Mutating a helical minibinder against an insect DUF2452 protein

The starting design is a 64-residue minibinder with three helices, and it has no reliable modelled position on its target, a DUF2452 domain-containing protein from Neoptera. Every structure and every effect on binding described here is computed, with nothing measured.

Target sequence: MKRKWTFSMDMTDPATMLVERNKAPKGCELVNPFRTGRHSPSDLVELAREIQLADNTVRATACGKLQVIAEQVRFLQQQAQRVLEEARDDQQRHHAHCNFKRVPGHVYHLYRRPSGEAYWSMLSPREWGAGMPEQEYLGPFRLEHDMSWTPGDRLEQRSAELAQLTGLLDAGARGGGVSIGRALMMDTDP

Starting binder: SEEEEMMEKLMRLMQQMMQAPPDSEEGKKARREFLQLYKYMMKHAGSGEARKRLRDFVSSFFFG

Backbone model:
């Protein structure tokens, strides 16, 4: 059975403030007796409420910040897993049998024999036509200059990403702090 | 024989495809000529067994 701790931060109560042990009929403390007696239960209750409100606010703020951090950690973990999976896939693709030299920048076609062995070919199923051997077609892949393999359905996306990266690197190599704002400033003249 | 000459030409075209740079005009030409010759030989094979042997030979060359 679980209980809520409501008194871990209640430093204002010697056991006299709580209902049963703390004596004092805690009916209504509408009058503000703390200001006259300094030990009035009403003044202590108000102080405890202020402490609890501040504590709840700090706790809520910390929870919010931790939730953002936890989501960032989950995102980074997913990215790391993608990198590892892509590296494993690329390594397996490099180990597929190939009887020709593969050149970065070009699309090659991956097939699988009924025996389970994977092979590279220069020819697509369309080019083979009716003469296509009995193989499972695994799709087209472009060998990138970093030796990764880009699936055919991602070729345009990868090309756009590489073009954007090349543009950023060229701007950085010229020593300029190039940004989108800098490009816009070129329209404003000297 | 004529068949042997066609097989030798087919083999040369396959080797040129594998050795030439993919974007080169030599590689593109070899690819087109290979496909034309291969489809011609498949269409005019004298028997289904001859067609199967040709397909198996070409498959063995490209798929190891």
């Amino acid at each position: 059975m679980k209980r809520k701790w409501t008194f871990s931060m209640d430093m204002t109560d010697p056991a006299t403030m709580l209902v049963e042990r703390n004596k004092a009929p805690k009916g209504c403390e509408l009058v503000n007796p703390f200001r006259t007696g300094r030990h009035s239960p009403s003044d202590l209750v108000e102080l405890a409420r202020e402490i609890q409100l501040a504590d709840n606010t700090v706790r809520a703020t910390a929870c919010g910040k931790l939730q953002v951090i936890a989501e960032q950690v989950r995102f980074l973990q997913q990215q790391a897993q993608r990198v590892l999976e892509e590296a494993r896939d690329d390594q397996q693709r490099h180990h597929a049998h190939c009887n020709f030299k593969r050149v970065p920048g070009h699309v090659y076609h991956l097939y699988r024999r009924p025996s389970g062995e994977a092979y590279w070919s220069m020819l697509s199923p369309r080019e083979w036509g009716a003469g296509m051997p009995e193989q499972e077609y695994l799709g087209p892949f472009r060998l990138e200059h970093d030796m990764s393999w880009t699936p055919g359905d991602r070729l345009e996306q990868r090309s756009a990403e590489l073009a954007q990266l090349t543009g950023l690197l060229d701007a950085g190599a010229r020593g300029g702090g190039v940004s989108i704002g800098r490009a816009l400033m070129m329209d404003t003249d000297p | 024989s004529e068949e042997e000459e066609m097989m030798e030409k087919l083999m040369r075209l396959m080797q040129q495809m594998m050795q030439a740079p993919p974007d080169s005009e030599e590689g593109k030409k070899a690819r087109r000529e290979f496909l034309q010759l291969y489809k011609y030989m498949m269409k005019h094979a004298g028997s289904g067994e001859a067609r199967k042997r040709l397909r198996d030979f070409v498959s063995s060359f490209f798929f190891g």

Each mutant is built on and compared with the template, the best design so far. Mutations always belong to the binder.

Met18Arg, in the first helix, is about level with the template by the score. The arginine rests against the target's Asn99 and Phe100 and hydrogen bonds to the Asn99 backbone. Those contacts bring no clear advantage, so the starting design remains the template.

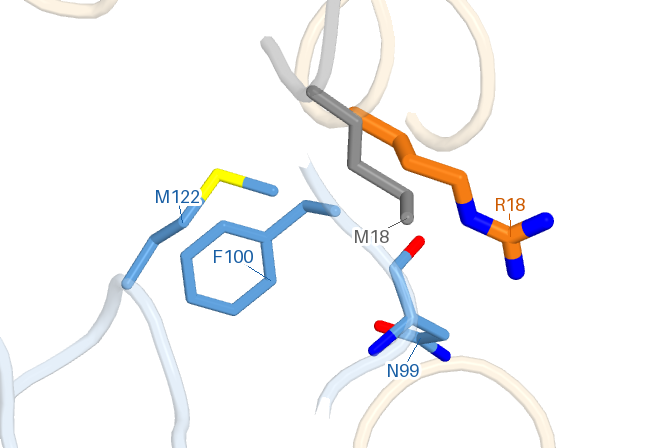
Met18Arg near target Asn99, Phe100 and Met122, with the old side chain gray, the new one orange and target residues blue. Here and below, any dashes link polar atoms that lie close in one sampled model; the discussion ignores those that don't recur across predictions.

Tyr38Ser, in the second helix, is inferior by the score. It trades a large aromatic ring for a small hydroxyl side chain, but neither design docks convincingly, so contacts cannot explain the drop.

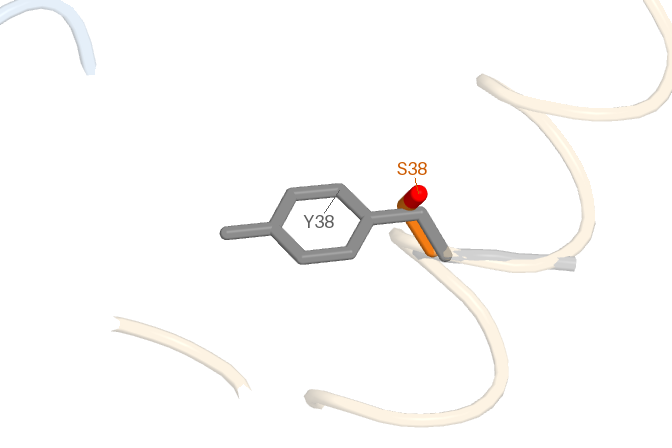
Tyr38Ser, with the old binder overlaid on the new pose and no target residue near enough to draw.

Arg31Leu, in the same helix, also proves inferior. A long, positively charged side chain becomes a shorter hydrophobic one. Again both placements are too uncertain to supply a reason.

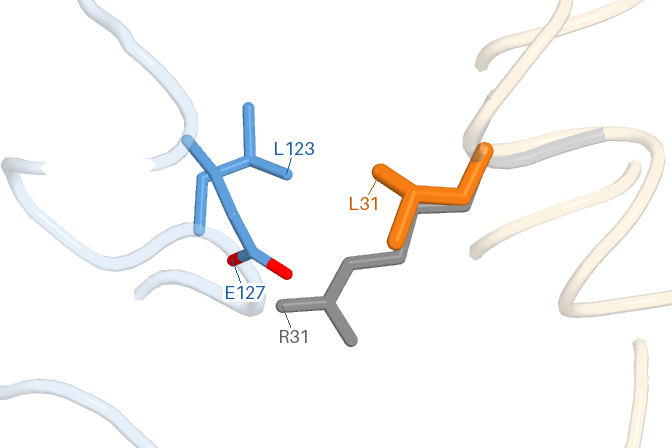
Arg31Leu by target Leu123 and Glu127, with the old binder overlaid on the new pose.

Phe61Leu, in the third helix, is far superior by the score and becomes the template. The binder now has a credible pose, in which the backbone of Leu61 hydrogen bonds to the target's Asn99. Phenylalanine has the same backbone groups, so the bond alone is no explanation. Perhaps the smaller side chain lets this end of the helix settle against the target.

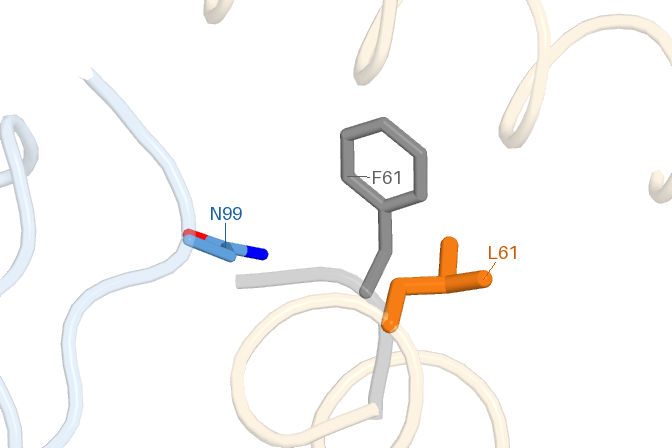
Phe61Leu beside target Asn99.

Phe63Tyr leaves the score about where it was. Both rings lie against the target's His97, Arg113, Glu117 and Tyr119, and both residues bond through their backbone to His97. Tyrosine adds a hydrogen bond to Glu117, while the binder's Phe62 loses contact with target Ser121. The two changes may offset each other, and Phe63 stays.

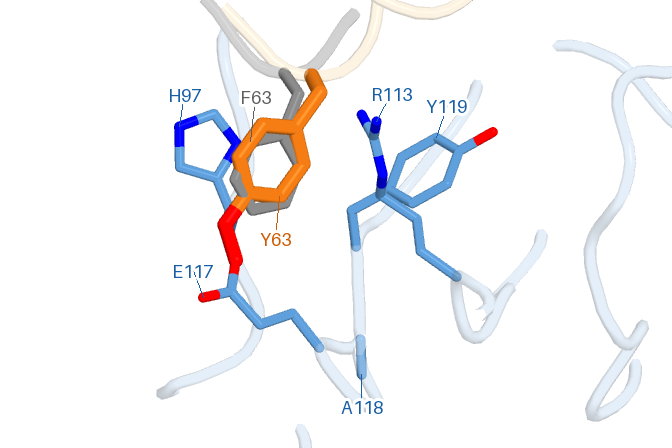
Phe63Tyr among target His97, Arg113, Glu117 and Tyr119.

With Asp23Thr, in the loop after the first helix, the mutant is inferior to the template. Aspartate hydrogen bonds to the target's His106, whereas threonine only touches it. A carboxylate is a good partner for a histidine ring, and losing that pairing probably accounts for the drop.

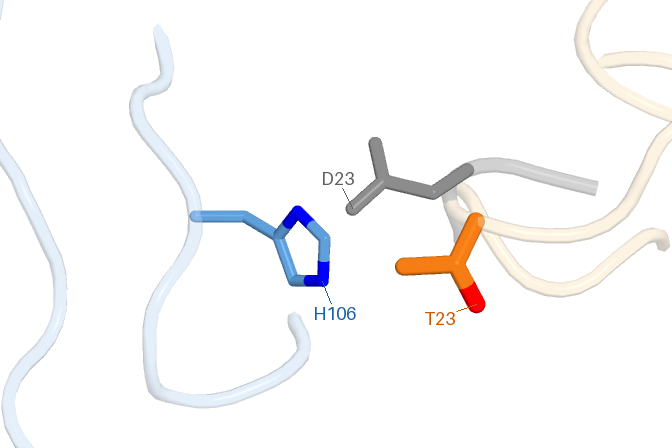
Asp23Thr next to target His106.

Arg31Tyr, Leu35Asn and Leu61Ala together are far inferior by the score, and the binder no longer docks reliably. In the template, Arg31 forms a salt bridge with the target's Glu127, hydrogen bonds to the Met122 backbone and lies against Leu123. The binder's Leu35 covers target Leu123 and Glu127, and Leu61 has its backbone bond to Asn99. The mutant gives up a charge and two hydrophobic side chains at once, so no single mutation can be blamed.

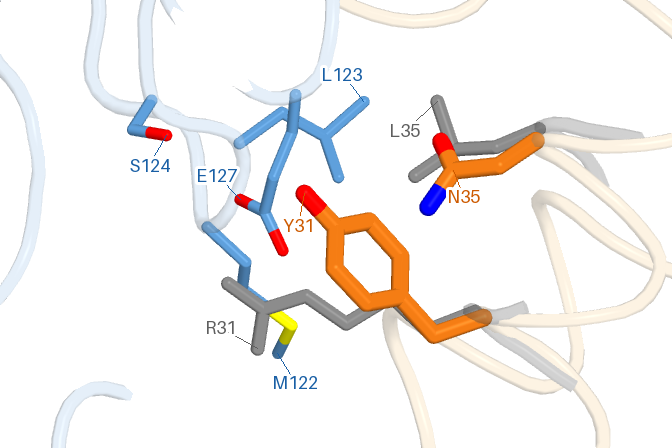
Arg31Tyr and Leu35Asn near target Met122, Leu123 and Glu127, with the mutant overlaid on the earlier pose.

Arg55Lys, in the third helix, is superior by the score and is carried forward. Arginine touches the target's Pro133, and lysine reaches both Pro133 and Gly131. The charge is unchanged, which suggests that the slimmer side chain fits this target loop better.

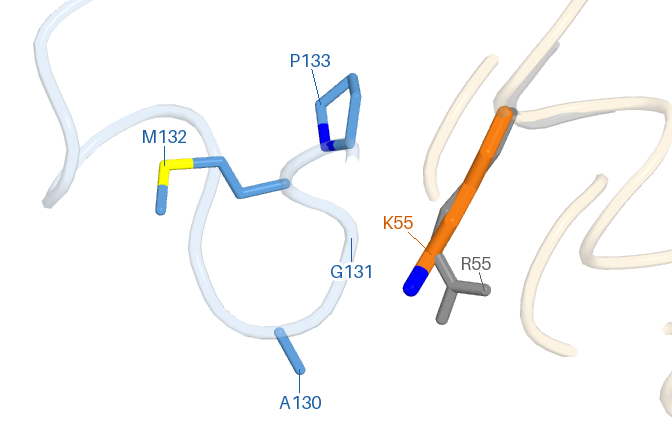
Arg55Lys along the target loop from Ala130 to Pro133.

Met17Phe, in the first helix, makes little difference to the score. Methionine contacts the target's Leu123, and the ring extends that contact to Met122. Either hydrophobic side chain seems adequate for this patch, and the template keeps Met17.

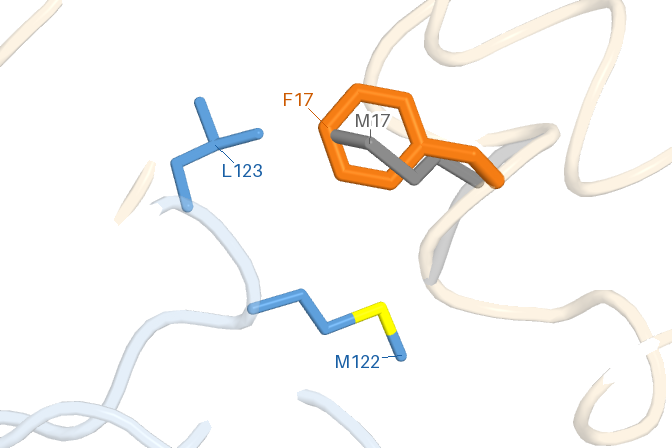
Met17Phe against target Met122 and Leu123.

The combination of Lys55Pro, Phe63Pro and Gly64Ile is inferior. Pro55 still meets the target's Gly131 and Pro133. Pro63 keeps His97 and Tyr119 and picks up Asn99, but leaves Arg113 and Glu117. The terminal glycine only grazed His97 and Asn99, whereas Ile64 makes backbone hydrogen bonds to Ser121 and Met122 and touches Leu123.

Elsewhere, the binder's Ser59 gains a bond to target Arg113, but Arg31 comes away from Leu123, Lys39 loses its bond to Glu127, and Phe62 loses its bond to His97. Proline lacks the backbone hydrogen that a helix uses for bonding, so two of them may distort the third helix, though their effects are not isolated.

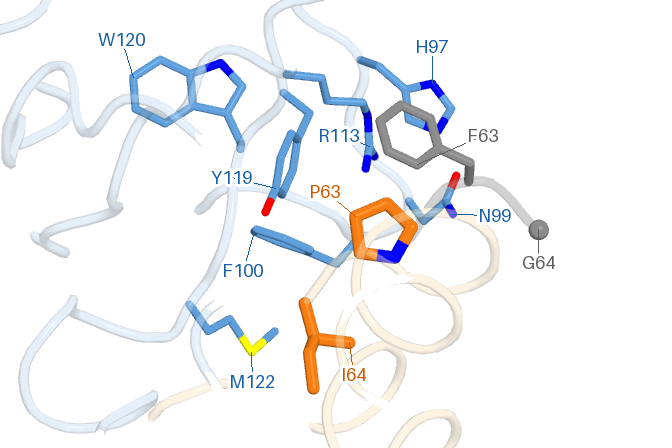
Phe63Pro and Gly64Ile near target His97, Asn99, Tyr119 and Met122, with the old binder overlaid on the new pose.

Met18Asp, Lys39His and Phe62Glu, one in each helix, give a superior design by the score, and all three enter the template. Asp18 sits against the target's Asn99 and Phe100, as methionine did. Lys39 hydrogen bonded to the target backbone at Glu127, and His39 does so at both Glu127 and Trp128.

Glu62 retains phenylalanine's contacts with Tyr119 and Trp128 and its backbone bond to Asn99. It gives up the backbone bond to His97 and turns a simple contact with Ser121 into a hydrogen bond. The binder's Lys55 also gains a bond to the backbone of target Ala130. The new polar pairings plausibly help, but the credit belongs to the set.

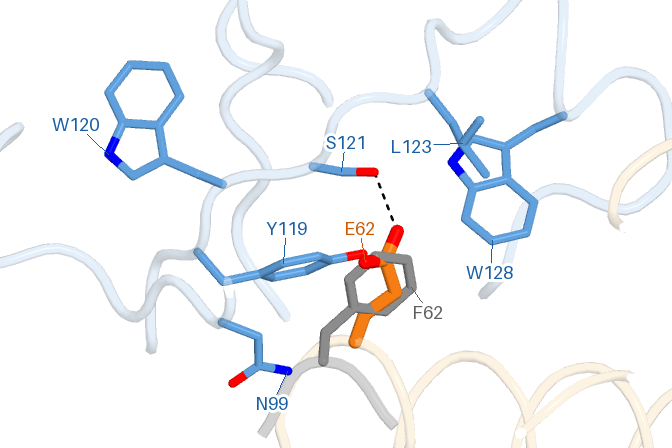
Phe62Glu among target Asn99, Tyr119, Ser121 and Trp128.

Asp23Leu, Tyr38Arg and His39Gln make a mutant that is far inferior. Leu23 abandons the target's His106 and only brushes Met186. Tyr38 lay against Trp128 and Gly131 and bonded to the Gly131 backbone. Arg38 keeps Trp128 but loses Gly131, taking over the backbone bonds to Glu127 and Trp128 that His39 made, while Gln39 has no lasting contact.

The binder's first helix and loop shift too. Met14 and Asp18 meet target Met122 and Ala20 bonds to His106, while contacts from Met17 to Leu123, Asp18 to Asn99 and Pro22 to Val103 disappear. Given the threonine result, losing Asp23 is probably part of the cost.

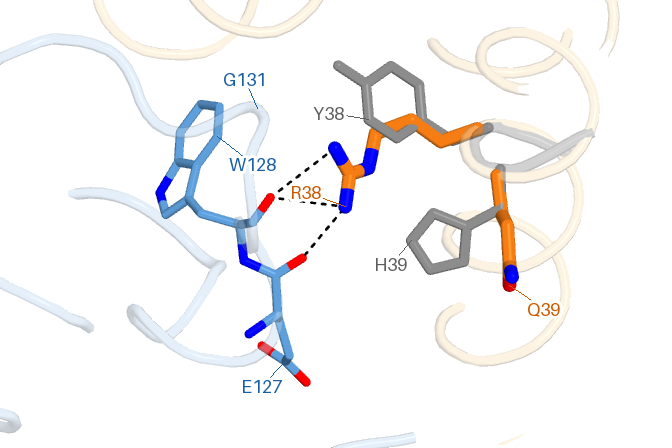
Tyr38Arg and His39Gln by target Glu127, Trp128 and Gly131, with the old binder overlaid on the new pose.

Arg31Trp, Met42Ala and Glu62His are likewise far inferior by the score, with no dependable pose. They remove the salt bridge to the target's Glu127, the methionine that touches Gly131 and the glutamate that bonds to Ser121. Any of these losses could contribute.

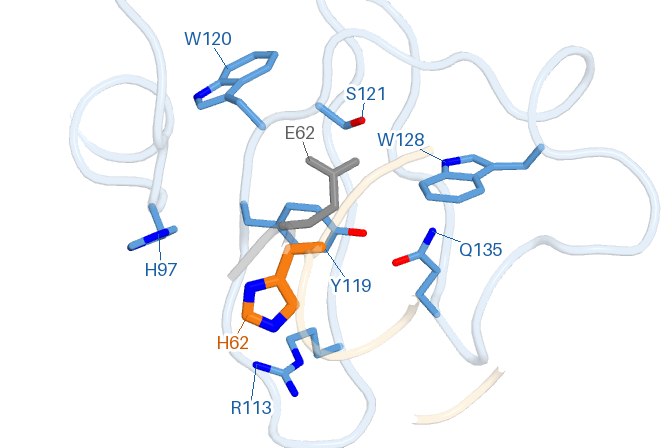
Glu62His near target Tyr119, Ser121 and Trp128, with the mutant overlaid on the earlier pose.

Arg31Gln on its own is far inferior, and it too leaves the binder without a trustworthy placement. Glutamine can hydrogen bond, but it is shorter and uncharged, so it cannot form the salt bridge to the target's Glu127 and may not reach the Met122 backbone. Leucine, tyrosine and tryptophan also lack the charge, which fits the inference that arginine anchors this helix.

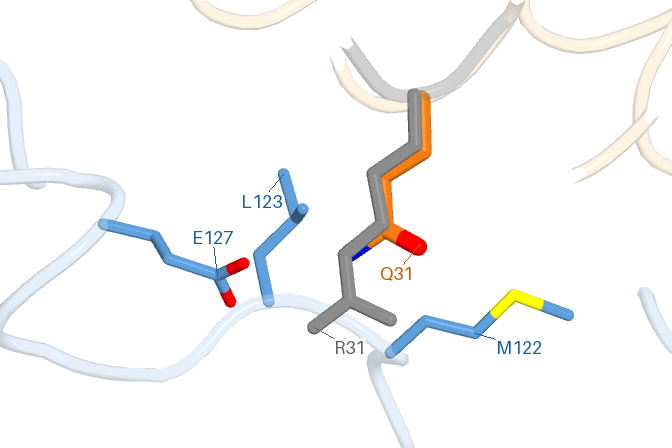
Arg31Gln by target Met122, Leu123 and Glu127, with the mutant overlaid on the earlier pose.

Asp18Phe scores roughly the same as the template and is not kept. The ring touches the same target residues, Asn99 and Phe100, while the binder's Phe34 loses contact with Trp128 and Lys55 loses its bond to Ala130. Position 18 appears tolerant, hinting that the earlier triple gain owes more to positions 39 and 62.

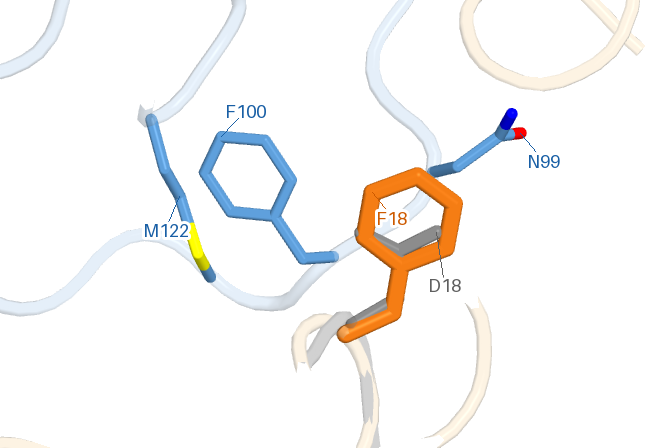
Asp18Phe near target Asn99, Phe100 and Met122.

Gly27Gln, early in the second helix, is on a par with the template. Glycine has no persistent contact, whereas glutamine reaches the target's Met122. Meanwhile the binder's His39 swaps its hydrogen bond to Trp128 for simple packing, and Met17 leaves Leu123. The exchange looks even, and Gly27 stays.

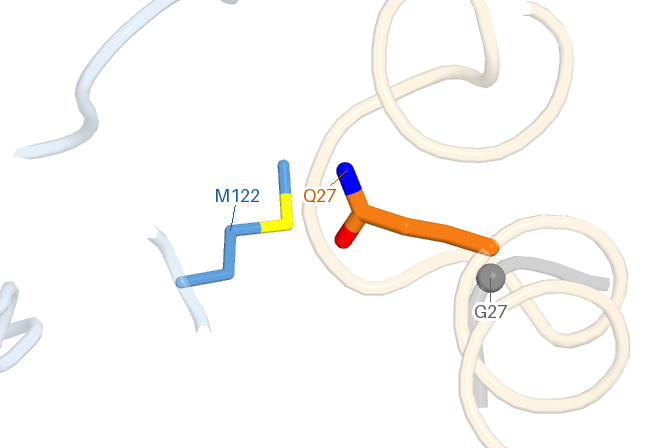
Gly27Gln beside target Met122.

The best design overall carries Met18Asp, Lys39His, Arg55Lys, Phe61Leu and Phe62Glu. It is far superior to the start by the score, and its interface is predicted with confidence.

Final binder: SEEEEMMEKLMRLMQQMDQAPPDSEEGKKARREFLQLYHYMMKHAGSGEARKRLKDFVSSLEFG

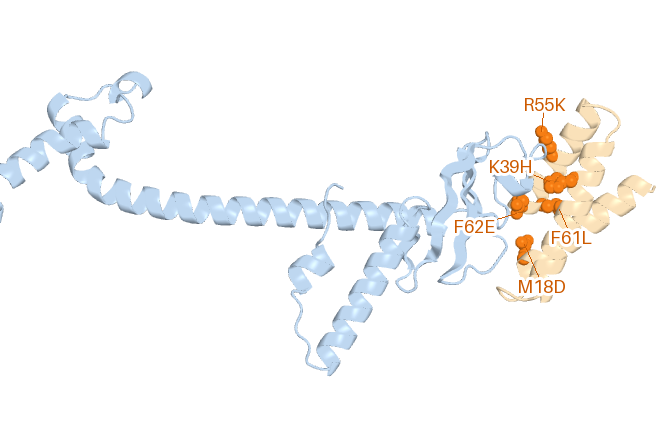
The final complex, with the target pale blue, the binder pale orange and side chains that differ from the start as orange spheres.

For this target, the predictions favor a binder that covers the loop and short helix from Met122 to Pro133. The strongest preference is for arginine at binder position 31, pairing with target Glu127 and the Met122 backbone. Hydrophobic side chains at binder positions 17, 34, 35 and 58 cover target Leu123 and Trp128, although most were never varied alone. Tyr38, His39 and Lys55 of the binder hydrogen bond to the target backbone between Glu127 and Gly131, with lysine preferred to arginine at 55.

At the binder's tail, the models favor leucine over phenylalanine at 61, beside target Asn99. They accommodate glutamate at 62, facing Ser121, and either phenylalanine or tyrosine at 63, against His97 and Tyr119. Aspartate is favored at binder position 23 for its bond to target His106, while position 18 accepts varied chemistry and 27 takes glycine or glutamine. The predictions argue against removing Arg31 or Asp23, shrinking Tyr38 to serine and, more tentatively, putting prolines in the third helix. An extra contact alone often brings no predicted gain in binding.